Researcher: The target is a phage tail protein from Hyphomicrobiales: MDRLIYGANWYCDETKQWQRVDETTLPVLEREMVQYVMGGGYFGLDLPAEIRPLSCEQTVNGEYEDLRVHFGRDPGDWTTLRYFQKLINVFPASSNGDVNPTTPTPARALGRVVFLKGLLTSYTPGAVKGLKASAATRLRWQSIVLYHDIVDGRTIHKFDAQNNILIIDGQNYTAEHNRLLAI

The starting binder is a nanobody: QVQLVESGGGLVQPGGSLRLSCAASGFPTNPNYYYAMGWFRQAPGQGLEAVAAIDNLFGLKYYADSVKGRFTISRDNSKNTLYLQMNSLRAEDTAVYYCAASHFFDRDLGFDMEYWGQGTLVTVSS

A model of the two together, with the target as the first chain:
Amino acid sequence: MDRLIYGANWYCDETKQWQRVDETTLPVLEREMVQYVMGGGYFGLDLPAEIRPLSCEQTVNGEYEDLRVHFGRDPGDWTTLRYFQKLINVFPASSNGDVNPTTPTPARALGRVVFLKGLLTSYTPGAVKGLKASAATRLRWQSIVLYHDIVDGRTIHKFDAQNNILIIDGQNYTAEHNRLLAI
Amino acid sequence: QVQLVESGGGLVQPGGSLRLSCAASGFPTNPNYYYAMGWFRQAPGQGLEAVAAIDNLFGLKYYADSVKGRFTISRDNSKNTLYLQMNSLRAEDTAVYYCAASHFFDRDLGFDMEYWGQGTLVTVSS
Repeated sequence: MDRLIYGANWYCDETKQWQRVDETTLPVLEREMVQYVMGGGYFGLDLPAEIRPLSCEQTVNGEYEDLRVHFGRDPGDWTTLRYFQKLINVFPASSNGDVNPTTPTPARALGRVVFLKGLLTSYTPGAVKGLKASAATRLRWQSIVLYHDIVDGRTIHKFDAQNNILIIDGQNYTAEHNRLLAI
Repeated sequence: QVQLVESGGGLVQPGGSLRLSCAASGFPTNPNYYYAMGWFRQAPGQGLEAVAAIDNLFGLKYYADSVKGRFTISRDNSKNTLYLQMNSLRAEDTAVYYCAASHFFDRDLGFDMEYWGQGTLVTVSS
């Protein structure tokens, strides 16, 4: 089943940014890997550890002081980013894999909401040549303390560093961990 | 099953105020389940217009340009009730106002509202 991004929009705090944004790179989800060598063994096995710190990047088509004021904030004075994606299933197949269904079915859309909380750690103004701006402004957001990815109302991932919460596909994976740590 | 019930409509003079309520029931109990709820209106002979919306998790609010500064949307999560405070009402605000909900709401990406109330009439006239 092929899903395509049909449209996207983003907000910095409460301010809509969709006409300003040229490109958004959502956080790369990666885990630290640690090599484990069994006693007496000749080869390592890479095993996952903590989720690596998240970051995201954006390019915007100009200079916006209401974005720039987010730079230089300290931990605790977080900026909230919200990304809205409309996903569409371009070629819905029947249950038997028939790509030429007898009844035409309109493409269906799904809503994805991604919520981020972090700090603007890099603001790179676009180059200016003569009387024209010639490059987009680049923003990098780091110190992501909350990442919440929701599809069709259901939580796919929630990583909340401040509250030590890990949810995957609606399931809370930190409840047992917190109980064992007496937290 | 989700049900939305509006109340608070009526007749009001220009410059007056009115508060609409929308009682919601049948939503999933998962505390991380995302909904956006909003108010839509339809004046006689006009199409449907999105007035204001709010989500249940992140506090994102939307207002139509025609109502910014005059209308305030809010939600009471403990009562699962959506409100629209309408101040400085004008004759052009006369419409049937509908409560609606969806798993996704963005004015520019689409208004695929999944659940609708029956509407409440607001009339602004001398």

Numbering each chain sequentially, how does it sit?

Modeller: Mostly against the target's strands. In CDR1, Y34 pairs backbones with target G153. In CDR2, F58 and L60 meet target R82. In CDR3, F104 and L109 rest on target F84, while D106 and D108 make polar contacts. All structures and binding effects here are computed estimates, untested by experiment.

Researcher: Binder L109 touches target G7, A8, N9 and F84, with a backbone hydrogen bond to K86. Does L109Y help or harm binding?

Modeller: It harms predicted binding. No reliable pose emerges, so contacts cannot explain why.

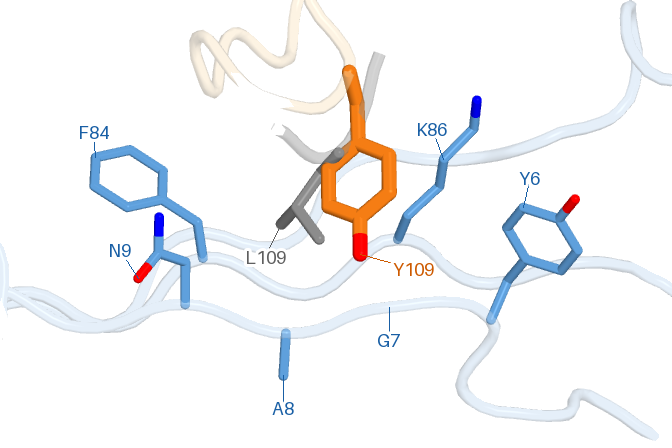
L109Y beside target G7, N9 and F84, with the old side chain gray, the new orange and target residues blue. The close-ups each come from a single predicted structure, whose polar contacts are dashed; a bond that most other predictions lack is treated as absent in the text.

Researcher: Binder D106 hydrogen-bonds to target N9 and Y11, and D108 salt-bridges target K16. Does D106L/D108V improve binding?

Modeller: No, predicted binding declines sharply, and the placement is uncertain. Losing those polar bonds probably matters, but the two changes aren't separated.

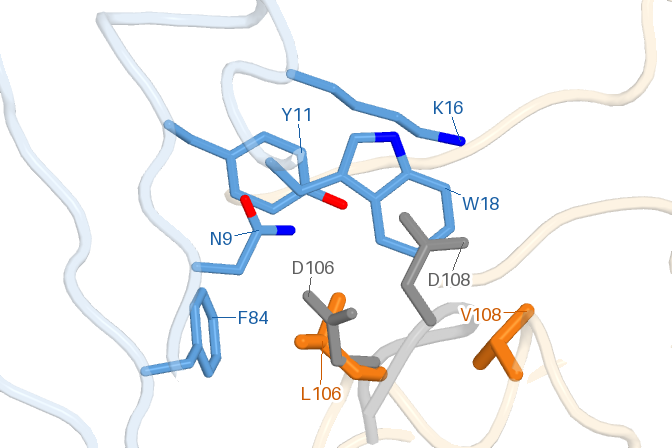
D106L/D108V with target N9, Y11 and K16.

Researcher: Binder F58 lies against target R82, V113, F115 and I150. Does F58Y lose or gain affinity?

Modeller: It gains predicted affinity and becomes the parent sequence. Y58 meets target F115, L146 and H148, and hydrogen-bonds to H148. The hydroxyl plausibly adds a polar anchor while the ring still packs.

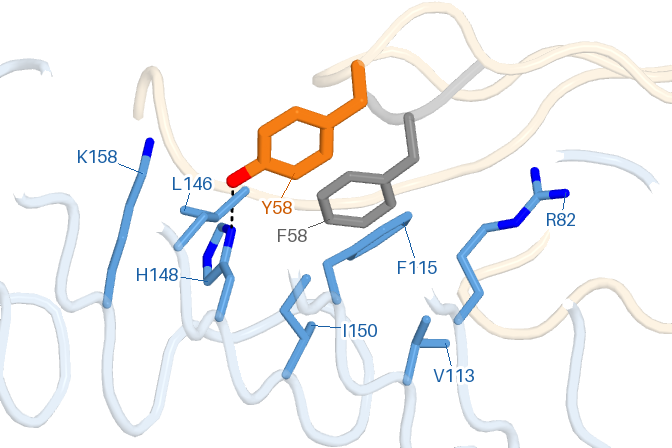
F58Y with target F115, L146 and H148.

Researcher: Y58L/G110K replaces that tyrosine and a CDR3 glycine grazing target K86. Tighter or looser?

Modeller: Much looser, as modelled, with no dependable pose. Leucine lacks the ring and hydroxyl, and lysine might repel target K86. Either could be responsible.

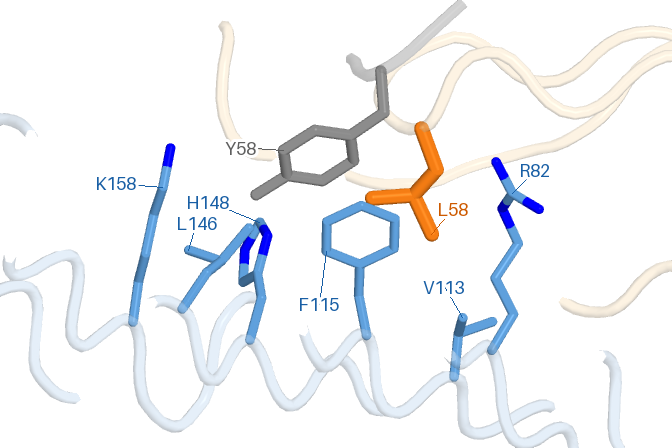
Y58L with target F115, L146 and H148.

Researcher: Binder N32 hydrogen-bonds to target T155 and K158, D55 in CDR2 brushes target F115, and L109 covers target G7 to N9. Rate N32M/D55W/L109M.

Modeller: Very harmful, the prediction suggests. Without a trustworthy pose, I can't distinguish a lost hydrogen bond, crowding by tryptophan or poorer packing.

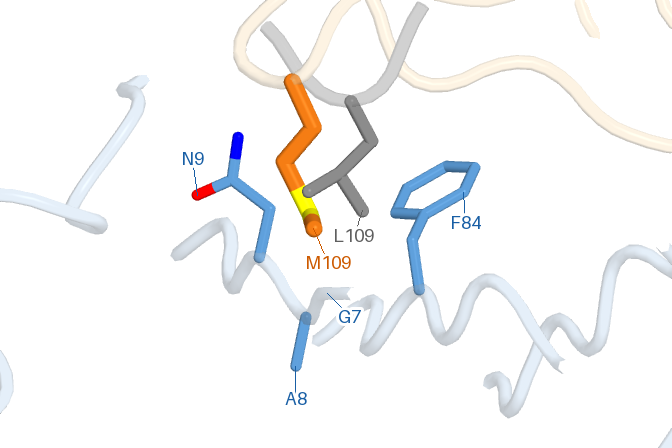
L109M, overlaid on the earlier pose, with target G7, N9 and F84.

Researcher: Binder Y58 hydrogen-bonds to target H148, and D106 to target N9 and Y11. Is Y58I/D106A tolerated?

Modeller: No, much of the predicted affinity is lost, and the binder's position is unclear. Neither new side chain can hydrogen-bond, which may be why.

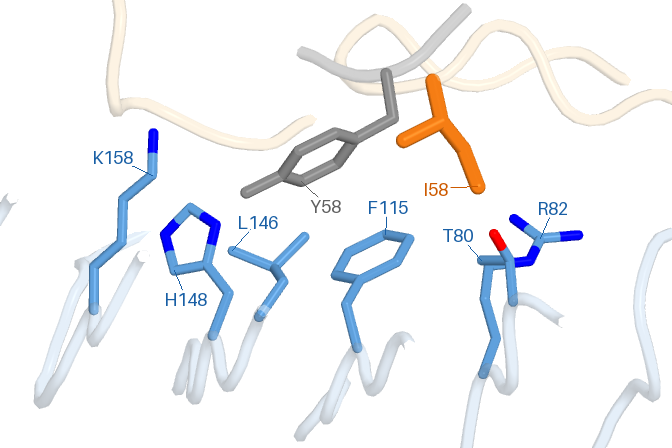
Y58I with target F115, L146 and H148.

Researcher: In CDR2, L57 skims target H148 and I150, and L60 touches target R82. Does L57H/L60Y help or harm?

Modeller: Neither, really, in the prediction, so the parent sequence stays. H57 meets target H148, while Y60 touches target T80, R82 and F115 and hydrogen-bonds to T80. Losses elsewhere, including N32's bond to target K158, may offset this.

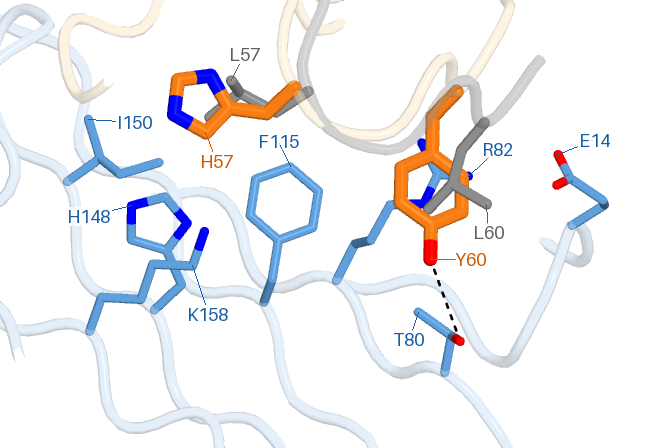
L57H/L60Y with target T80, R82, F115 and H148.

Researcher: In CDR2, K61 grazes target E14. In CDR3, H103 touches target D152 and G153, and F104 covers target F84 to K86 and G111. Does K61F/H103R/F104Y improve binding?

Modeller: No, predicted binding is on a par, and the changes are dropped. F61 reaches target R82 and F84, and Y104 keeps similar packing. R103 salt-bridges target D152 but approaches the positive target R108, and binder D106 loses its bond to target Y11. These effects may cancel.

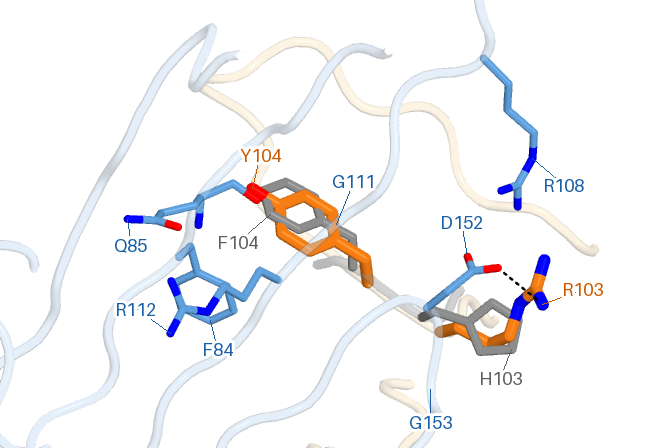
H103R/F104Y with target F84, R108 and D152.

Researcher: Binder Y34 lies on target V113, F115, I150 and G153, and L109 on target G7 to N9 and F84. Does Y34N/L109R lose or gain affinity?

Modeller: It loses heavily in predicted affinity, with no convincing pose. Polar replacements probably suit these largely nonpolar patches poorly.

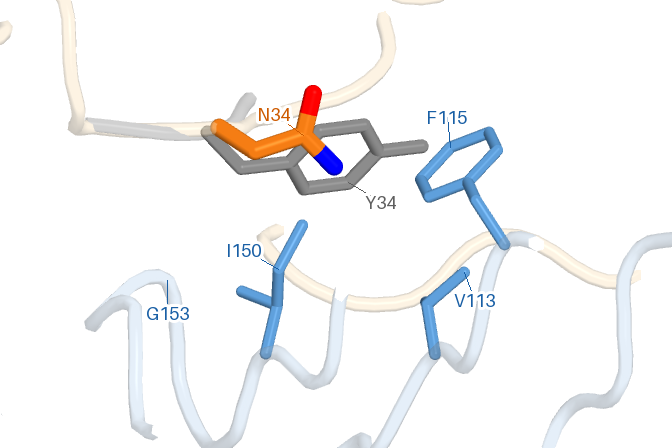
Y34N with target V113, F115 and I150.

Researcher: Y34R/Y58T replaces both binder tyrosines touching target F115. Tighter or looser?

Modeller: Far looser, by prediction. No pose is reliable, but removing both rings plausibly uncovers that hydrophobic surface.

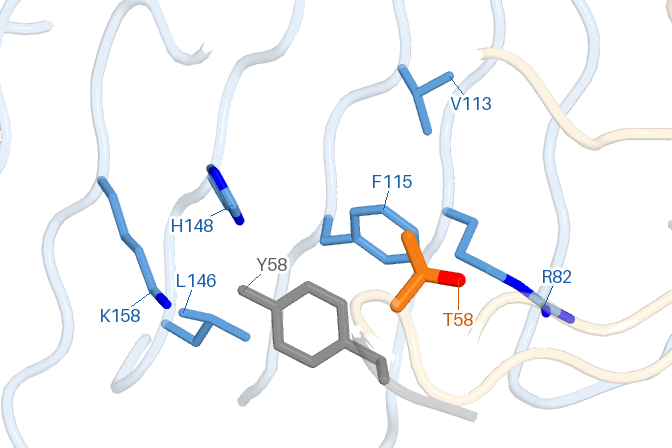
Y58T, overlaid on the earlier pose, with target F115, L146 and H148.

Researcher: Y62 in CDR2 makes no lasting target contact. Rate Y62W.

Modeller: Most likely neutral for predicted binding, presumably because tryptophan makes none either. The parent sequence still carries only F58Y.

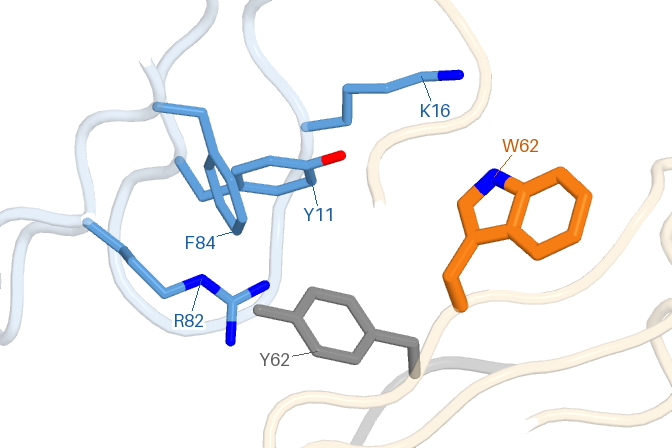
Y62W with target Y11, K16, R82 and F84.

Researcher: This step revisits binder L60, on target R82, and L109, on target G7 to N9 and F84. Is L60Y/L109Y tolerated?

Modeller: Yes, predicted affinity even improves, and both changes are kept. Y60 again hydrogen-bonds to target T80 and reaches F115, while Y109 touches target G7 to N9 and K86. Y60's wider reach may help, but neither change brings a gain in its earlier setting, so the surrounding sequence seems to matter.

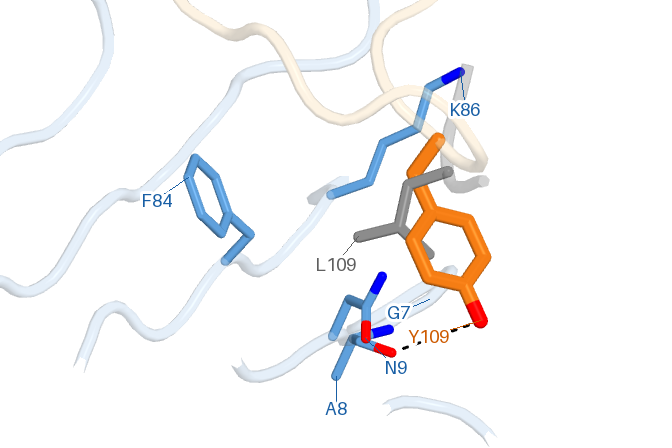
L109Y with target G7, A8, N9 and K86.

Researcher: N30 in CDR1 brushes target G170, and binder H103 rests on target D152 and G153. Does N30D/H103T help or harm?

Modeller: It helps predicted binding and becomes the parent sequence. T103 keeps those contacts and hydrogen-bonds to target D152, while D30 has no steady partner. A small, neutral donor may suit the mixed charges around target D152, though D30 could also contribute.

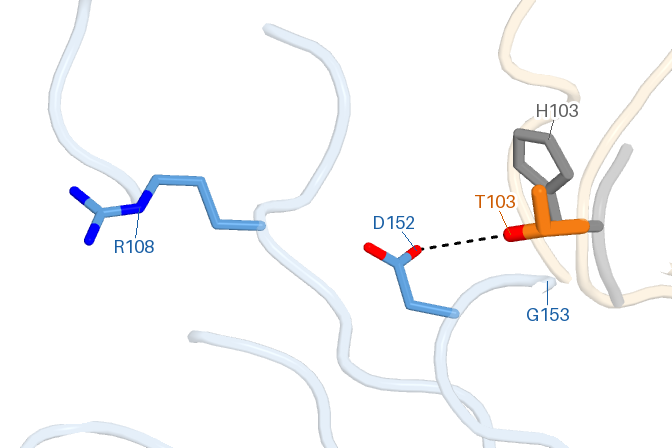
H103T with target R108, D152 and G153.

Researcher: Binder N32 hydrogen-bonds to target K158 and, through its backbone, T155. Does N32Y improve binding?

Modeller: No, predicted binding is level, so N32 stays. Y32 retains the backbone bond and lies against target K158 and I167, apparently trading a hydrogen bond for packing.

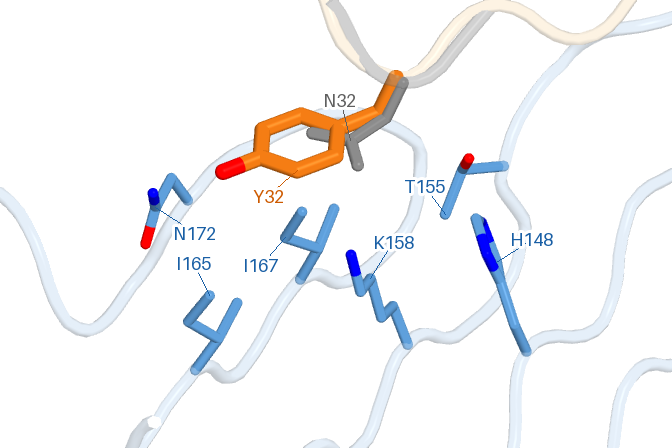
N32Y with target T155, K158 and I167.

Researcher: Binder Y60 hydrogen-bonds to target T80. Y109 now touches target Y6 to N9 and W18, bonding to A8's backbone. F111 in CDR3 has no persistent contact. Does Y60F/Y109L/F111G lose or gain affinity?

Modeller: It gains predicted affinity and is carried forward. F60 packs against target E14, T80, R82 and F115, suggesting the hydroxyl is dispensable. L109 recovers target F84 and the backbone bond to K86. Binder G111 makes no steady contact but might alter the loop's flexibility. No single change can take the credit.

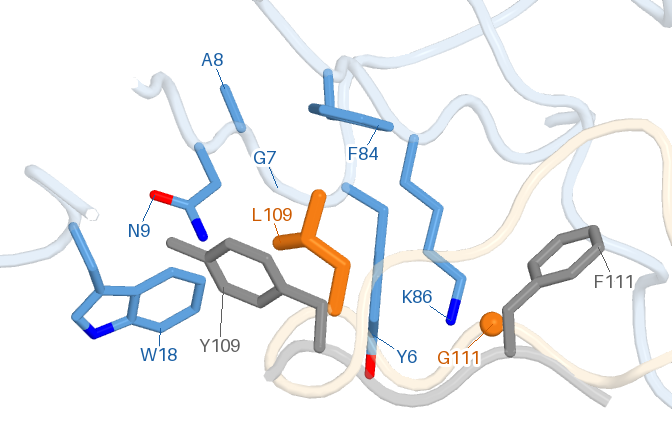
Y109L/F111G with target N9, W18, F84 and K86.

Researcher: Which design is best overall?

Modeller: The one carrying N30D/F58Y/L60F/H103T/F111G: QVQLVESGGGLVQPGGSLRLSCAASGFPTDPNYYYAMGWFRQAPGQGLEAVAAIDNLYGFKYYADSVKGRFTISRDNSKNTLYLQMNSLRAEDTAVYYCAASTFFDRDLGGDMEYWGQGTLVTVSS

It is predicted to bind far better than the start, with moderate confidence in its interface.

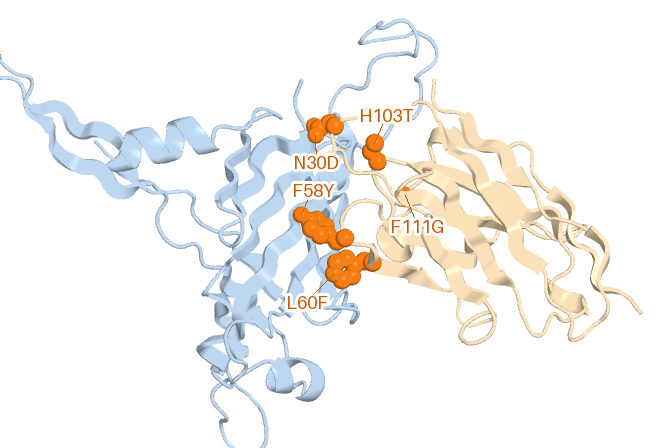
The whole final complex, with the target pale blue, the binder pale orange and side chains differing from the start as orange spheres.

Researcher: What does this target want from a binder?

Modeller: The predictions favor aromatic rings at binder positions 34, 58 and 60, around target F115. Tyrosine at 58, bonding to target H148, is the only gain traced to one change. In CDR3 they favor a small hydrogen-bonding residue at 103, an aromatic at 104, and aspartates at 106 and 108 facing target N9, Y11 and K16. Leucine suits binder position 109, where tyrosine depends on context. Binder position 32 accepts asparagine or tyrosine.

They argue against removing the binder's rings at 34 and 58 or making those aspartates nonpolar, although that evidence comes entirely from combined changes.